User: An aspartate in a target loop takes hydrogen bonds from both chains of the starting antibody Fv. The target is an Arm DNA-binding domain-containing protein, possibly just one domain of it.

Target: MIELSNRPTRAKRIVVVQLKDKKPEPFRTCPEIYLKYDKEKIGICLNALWNALAKDGCYENKKCKISYQNIEQLKTLVWE

Starting Fv: VH: QVQLQQSDAELVKPGASVKISCKASGYSDTDFSIHWAKQKPEQGLEWIGYIDLEDGDTKYNEKFKGKATLTADKSSSTAYMQLNSLTSEDSAVYFCKREGVDHWGQGTTLTVSS VL: DIQMTQSPASLSVSVGETVTITCRASENIHGFLAWYQQKQGKSPQLLVYAADYLLDGVPSRFSGSGSGTQYSLKINSLQSEDFGSYYCQHQYDSPYTFGGGTRLEIK

Co-folded model of the target and the binder:
């Protein structure tokens, strides 16, 4: 009897925010972005951000770029 | 980790002005705003305004326009709030807070007394 | 300007009881609502951000809920260390107004 236990956990996916002209910054979840930054700094509401990330995996405006990343991708990207 | 250290308590006379400081340390840049709030003894919190440490942009609660003036020194990562024409109604604890929701200064007590 | 109406203004309860504090925003704040606890003589301390996300380290007896203009903080099985004042604040648009506060006292 074989159990299916290989579904990726939420801990393998993180959110990366890159403010204009700044280094990328990792967050565990989208709501945590607004723990650190005012909505005005980010330029998008949480629900709209979730929808954009659900559709495209990334979002960009004049203020920032935001994307879902795997933990492994983060290790290679953080040193740009 | 960001730390916000406010200046010491002040005892001043009516009609005077005072300048309260909020120094930010433990961060990689100054691209954030410092918010200010007022709390009278045993009373609620009132939002005063913010100043962006990077570019000096300000926003004020209309109630505090003319009473409070927010300034910043980017090189020292310090925000300032000047309160003018002090009355007993200005006696309060004043807090600074980093943008977002989690980082508060320790508060500065202002006592306006003759 | 968005006004925050917080209720009740004060509450006298016993340890072990469950309490609910509410905040109503005059306009939709899209879940940008924080809850703070404040002990006398101290700075406010964050409990809940983004309406229903509990800050790490805050006991699970605290929970936030709500959307649109209606938000609540619930404390299950109140403990002695939970007495103090509670404030909501919206973080949607300036001015970033606070609710009037709720003083939670031991009965």
């Amino acid at each position: 009897m074989i159990e299916l236990s290989n579904r990726p956990t939420r801990a393998k996916r993180i959110v990366v925010v890159q403010l204009k002209d700044k280094k990328p910054e990792p967050f565990r979840t989208c709501p945590e972005i607004y723990l650190k930054y005012d909505k005005e700094k980010i330029g998008i509401c949480l629900n709209a951000l979730w929808n954009a990330l659900a559709k495209d995996g990334c979002y960009e405006n004049k203020k920032c770029k935001i994307s879902y990343q795997n933990i492994e991708q983060l290790k290679t990207l953080v040193w740009e | 980790q960001v730390q916000l250290q406010q200046s010491d308590a002040e005892l001043v006379k009516p009609g005077a002005s005072v300048k309260i400081s909020c120094k930010a340390s433990g961060y990689s840049d100054t691209d954030f705003s410092i918010h200010w709030a007022k709390q009278k003894p045993e009373q609620g919190l009132e939002w005063i305004g913010y100043i962006d440490l990077e570019d000096g942009d300000t926003k004020y609660n209309e109630k505090f326009k003319g009473k409070a003036t927010l300034t910043a020194d980017k090189s020292s990562s310090t925000a300032y709030m000047q309160l003018n024409s002090l009355t007993s109604e200005d006696s309060a604890v004043y807090f600074c807070k980093r943008e977002g929701v989690d980082h508060w200064g320790q508060g500065t007590t202002l006592t306006v007394s003759s | 300007d968005i006004q925050m109406t917080q209720s009740p203004a004060s509450l006298s309860v016993s340890v072990g009881e469950t309490v609910t504090i509410t905040c109503r925003a005059s306009e939709n704040i899209h879940g940008f609502l924080a809850w703070y606890q404040q002990k006398q003589g101290k700075s406010p301390q964050l409990l809940v951000y983004a309406a229903d996300y509990l800050l790490d380290g805050v006991p699970s007896r605290f929970s936030g809920s709500g959307s649109g203009t209606q938000y609540s903080l619930k404390i299950n099985s109140l403990q002695s260390e939970d007495f103090g004042s509670y404030y909501c604040q919206h973080q949607y648009d300036s001015p970033y107004t606070f609710g009037g506060g709720t003083r939670l006292e031991i009965k």

How should I read the results?

Expert: All structures and binding effects are model predictions, and experiments might disagree. Numbering is sequential along each chain, and antibody residues are marked heavy or light. Each variant is built on and compared with the reference, the best design so far.

User: What do light Y49A and D56K do together?

Expert: Predicted affinity decreases sharply. Light Y49, a framework residue, lies against target P31, E32 and L35, while light D56 in CDR-L2 pairs with target R28. The variant has no reliable pose. Losing the ring and putting lysine near arginine could each hurt.

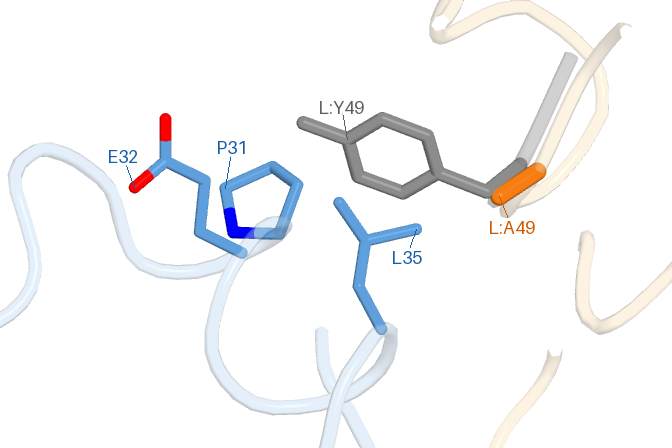
Light Y49A near target P31, E32 and L35, with the old side chain gray, the new one orange and target residues blue. These views use one predicted model apiece and draw its polar contacts as dashes; the text follows the consensus of the predictions, so the two can differ.

User: What about heavy F32L, in CDR-H1?

Expert: Computed binding goes far down, and the complex cannot be placed with confidence. The phenylalanine only grazes target K41, so that contact hardly explains it. The ring may support its own loop.

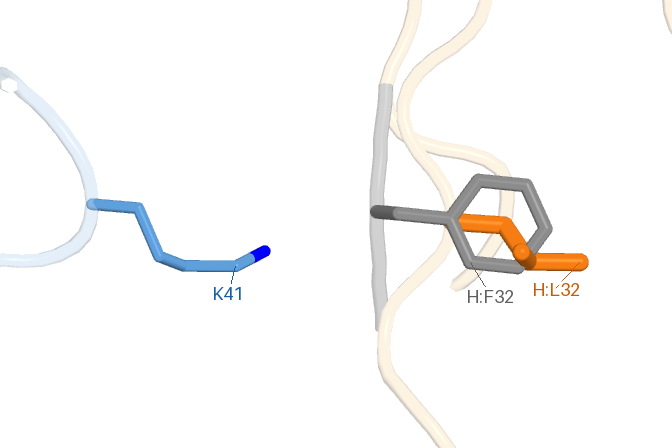
Heavy F32L laid onto the reference pose, near target K41.

User: And light Y49L?

Expert: It is predicted to bind much more weakly, with no dependable pose. Leucine is hydrophobic too, but probably cannot replace tyrosine's broad face against the target helix carrying P31, E32 and L35.

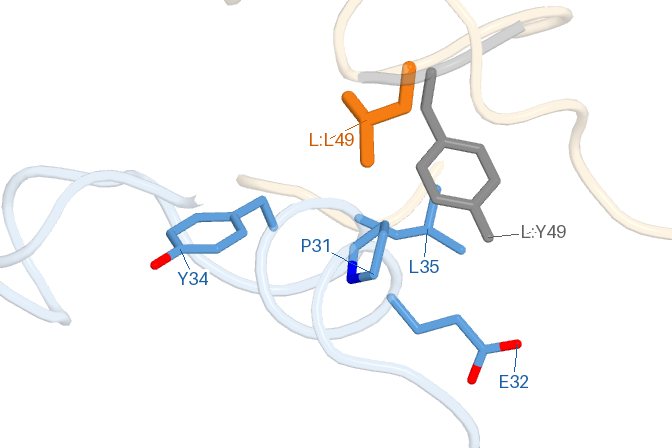
Light Y49L laid onto the reference pose, beside target P31, E32, Y34 and L35.

User: How does heavy F32I with light Y92M fare?

Expert: Predicted affinity decreases greatly, and the pose is uncertain. The variant removes both the heavy ring near target K41 and a CDR-L3 ring resting against target K39 and C45. Either loss could be responsible.

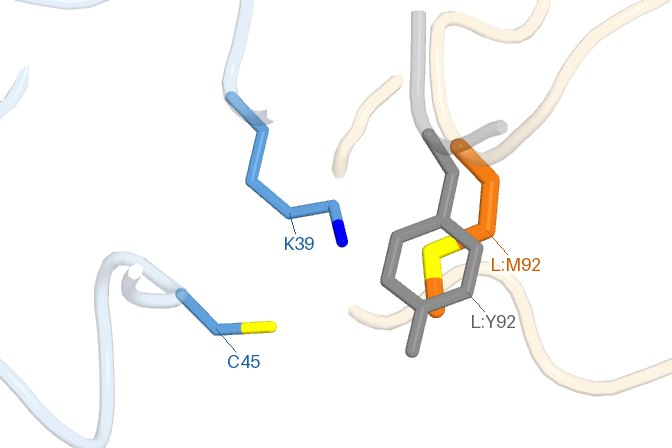
Light Y92M laid onto the reference pose, near target K39 and C45.

User: What happens with light F32S, in CDR-L1?

Expert: Computed binding goes up, and this becomes the reference. The phenylalanine presses against target Y34, K39, C45 and L46, whereas serine makes no lasting contact. Light H30 gains a backbone hydrogen bond to target N47. Heavy Y50 and K59 lose their polar links to target E40, and heavy D102 eases off target L35. The contacts do not readily explain the gain, though a smaller residue may let the antibody settle differently.

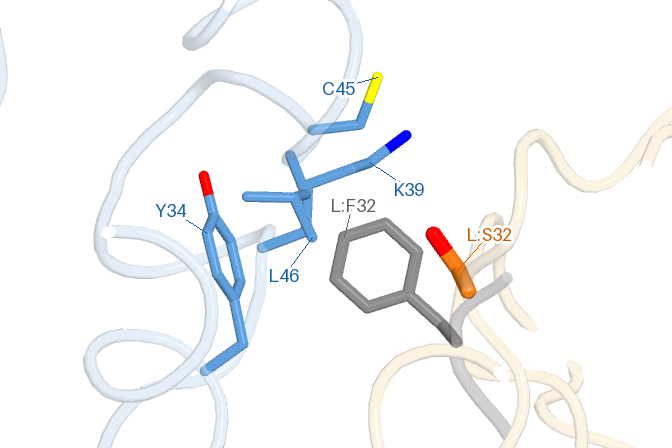
Light F32S with target Y34, K39, C45 and L46.

User: And heavy F32L with heavy Y50M?

Expert: This pair is predicted to bind far more weakly. Heavy L32 now meets target Y37, and heavy M50 in CDR-H2 skims target D38 and E40, where tyrosine skims only E40. Heavy D31 loses its salt bridge to target K41, heavy R98 loses its bond to the target K36 backbone, and light D93 nears the like-charged E40. The result fits the earlier F32L, leaving the methionine's share unclear.

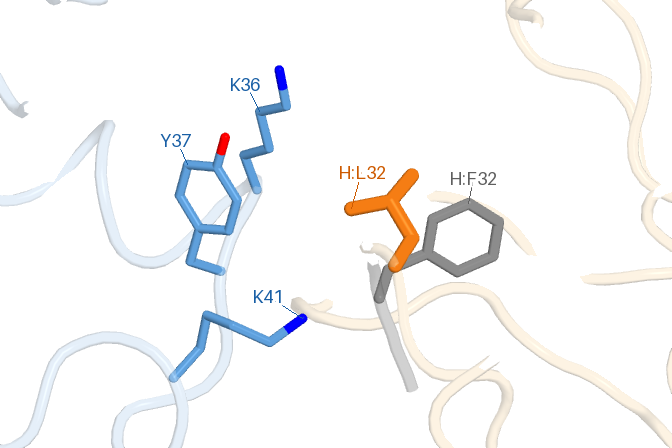
Heavy F32L with target K36, Y37 and K41.

User: What does heavy G100Y do in CDR-H3?

Expert: Computed binding goes down steeply, and no trustworthy pose emerges. The glycine's backbone hydrogen-bonds to target D38. So close an approach probably leaves no room for a ring, or needs a backbone shape that suits glycine.

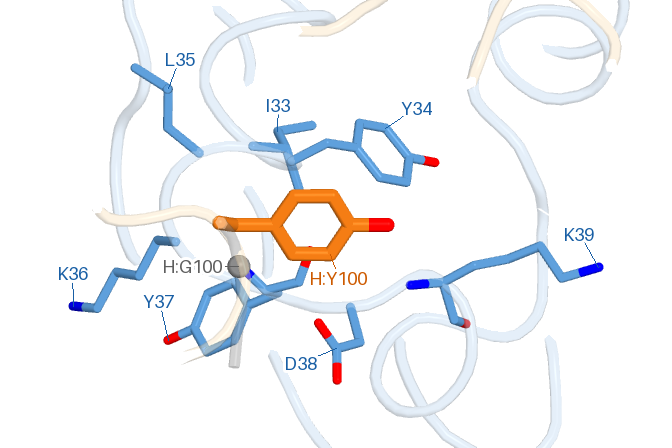
Heavy G100Y laid onto the reference pose, beside target I33 through K39.

User: What about light Y92F?

Expert: Predicted affinity is about the same, so the reference stays. Both residues make a backbone hydrogen bond with target K39 and lie against target C45, suggesting that the hydroxyl adds little.

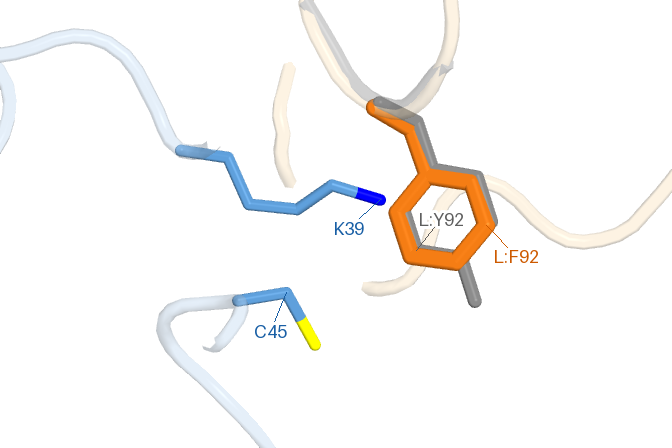
Light Y92F with target K39 and C45.

User: And heavy D31A with heavy F32I?

Expert: Predicted affinity decreases by a wide margin. Heavy D31 in CDR-H1 forms salt bridges with target K22 and K41 and a backbone hydrogen bond with K41. Alanine merely brushes these lysines and target L19 and Y37, while isoleucine, like phenylalanine, scarcely reaches K41. Heavy E54 picks up K22, but heavy D29 approaches the like-charged target E25. The two mutations cannot be separated here.

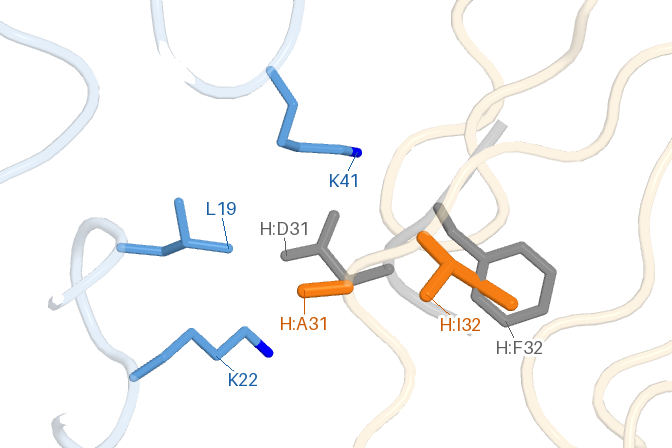
Heavy D31A and F32I with target L19, K22 and K41.

User: How about heavy H35R with light Y53L?

Expert: The variant is predicted to bind more weakly. In CDR-H1, arginine turns the histidine's hydrogen bond with target D38 into a salt bridge. However, heavy R98, E99 and G100 lose polar links to target K36, K41 and D38, respectively, perhaps because the longer side chain displaces CDR-H3. In CDR-L2, leucine keeps target P31 but gives up target W50, which could also contribute.

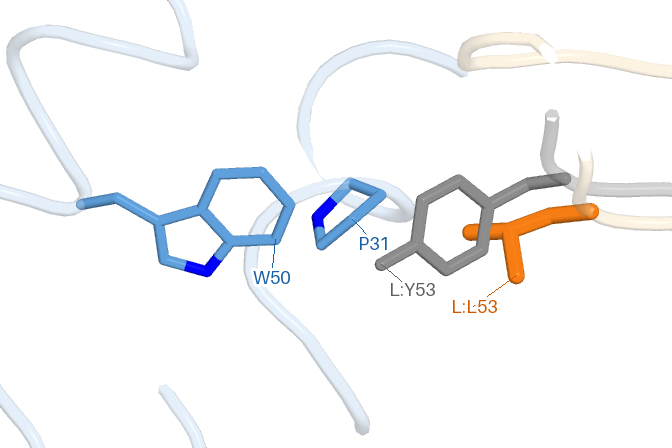
Light Y53L with target P31 and W50.

User: What comes of light Q91Y, in CDR-L3?

Expert: Predicted affinity increases, making this the new reference. Glutamine lightly touches target D38 and K39, whereas tyrosine just reaches target Y34. Light A50 settles against target P31, and heavy R98 no longer crowds the like-charged target K36, although light H30 loses its backbone bond to target N47. The benefit may come from a better overall fit.

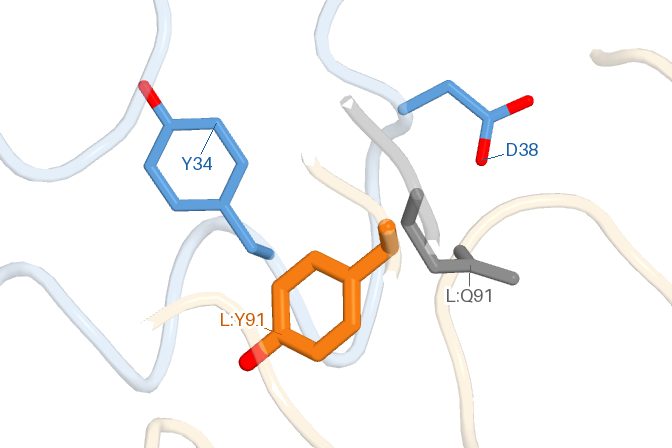
Light Q91Y with target Y34 and D38.

User: And heavy V101L with heavy D102L, in CDR-H3?

Expert: Computed binding goes up, and both mutations enter the reference. Heavy L101 keeps valine's side-chain contact and backbone-to-backbone hydrogen bond with target L35, and adds contact with target Y34. Heavy L102 rests against L35, which the aspartate hardly reaches. Leucines plausibly cover this hydrophobic patch better, though neither mutation is tested alone.

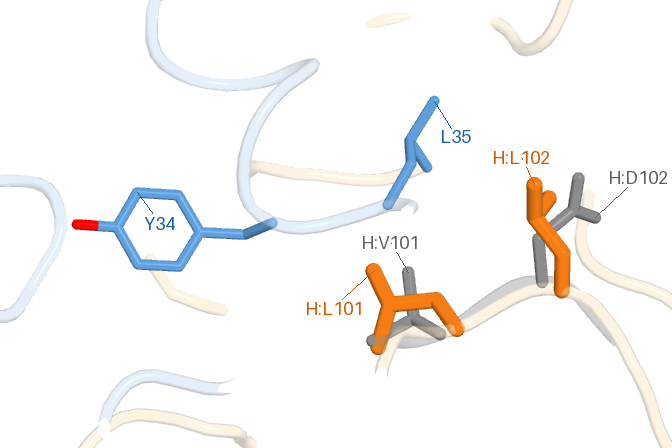
Heavy V101L and D102L with target Y34 and L35.

User: What about heavy F32Y with heavy D52E?

Expert: Computed binding holds roughly level, and neither mutation is kept. Tyrosine grazes target K41 as phenylalanine does. In CDR-H2, glutamate loses the aspartate's salt bridge to K41. Every variant with leucine or isoleucine at heavy 32 fares much worse than its reference, so an aromatic ring seems to matter there.

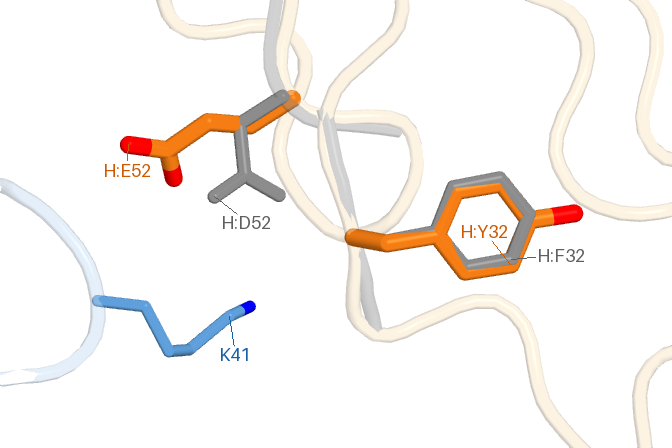
Heavy F32Y and D52E with target K41.

User: And heavy D31A alone?

Expert: It is predicted to bind about as tightly as the reference, which stands. The salt bridges to target K22 and K41 vanish, but the backbone hydrogen bond to K41 survives. This points toward F32I as the problem in the earlier pair, although the reference has since changed.

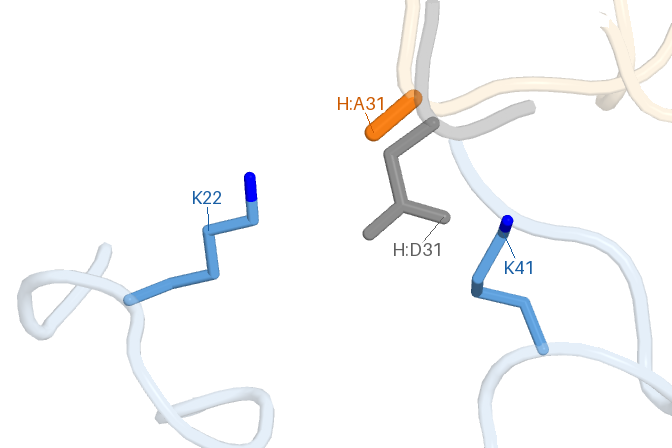
Heavy D31A with target K22 and K41.

User: What do light H30K and S94T do?

Expert: Predicted affinity barely moves, so the reference is retained. In CDR-L1, lysine stays against target N47 without the hydrogen bond that histidine makes in this reference. In CDR-L3, threonine, like serine, only skims target E40. Both positions appear to have some latitude.

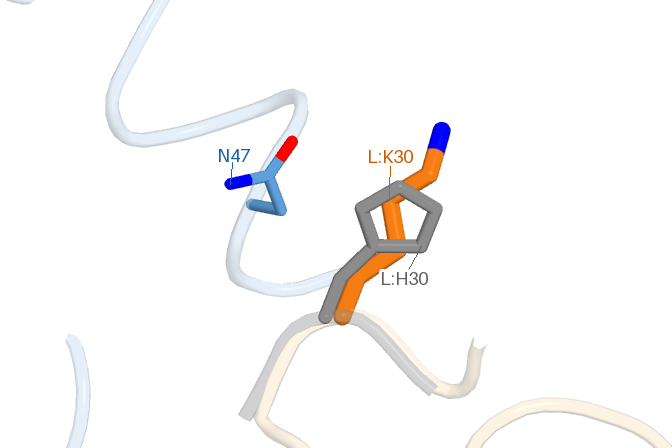
Light H30K with target N47.

User: And light Y92F on the current reference?

Expert: Computed binding is again essentially unchanged, and tyrosine stays. The backbone bond to target K39 and the contact with target C45 both persist without the hydroxyl.

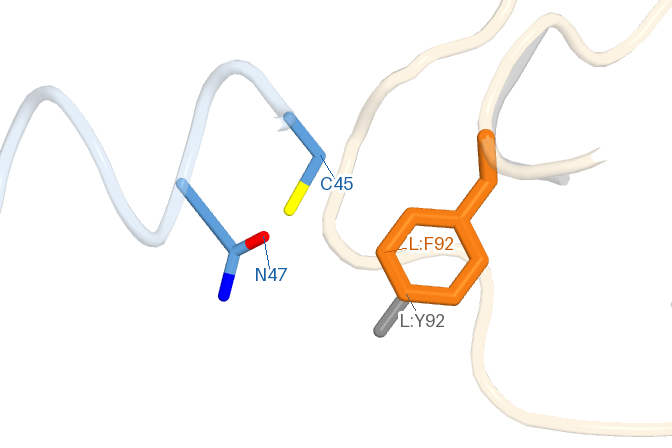
Light Y92F with target C45 and N47.

User: Which design is best overall?

Expert: The one carrying light F32S and Q91Y with heavy V101L and D102L. It is predicted to bind far more tightly than the start, with a confidently modelled interface.

Final Fv: VH: QVQLQQSDAELVKPGASVKISCKASGYSDTDFSIHWAKQKPEQGLEWIGYIDLEDGDTKYNEKFKGKATLTADKSSSTAYMQLNSLTSEDSAVYFCKREGLLHWGQGTTLTVSS VL: DIQMTQSPASLSVSVGETVTITCRASENIHGSLAWYQQKQGKSPQLLVYAADYLLDGVPSRFSGSGSGTQYSLKINSLQSEDFGSYYCQHYYDSPYTFGGGTRLEIK

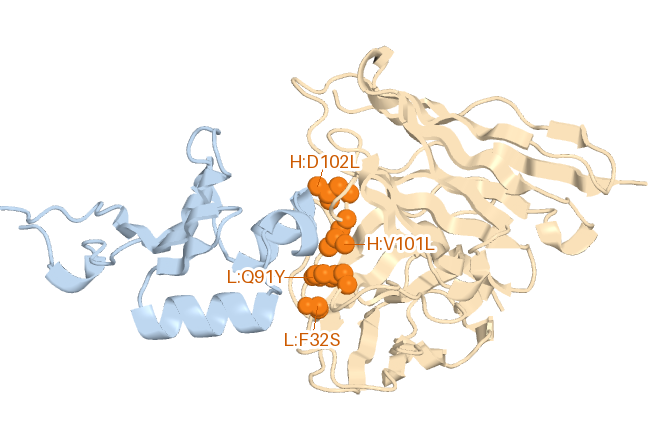
The final complex, with the target pale blue, the antibody pale orange and the side chains that differ from the start as orange spheres.

User: What does this target want from a binder?

Expert: The predictions favor hydrophobic cover for target P31, Y34 and L35, through tyrosines at light 49 and 91 and the leucine pair at heavy 101 and 102. Light Y53 extends that cover to target W50. Around target D38, they favor a close hydrogen-bonded fit from heavy H35, E99 and G100. Serine does better than phenylalanine at light 32, while heavy 32 and light 92 accept either phenylalanine or tyrosine.

Acidic residues meet target K22, R28, K39 and K41, but the salt bridges from heavy D31 or D52 appear dispensable. The predictions argue against leucine at light 49, leucine or isoleucine at heavy 32, and a bulky ring at heavy 100. Arginine at heavy 35 and lysine at light 56 are also suspect, though each is seen only alongside another mutation.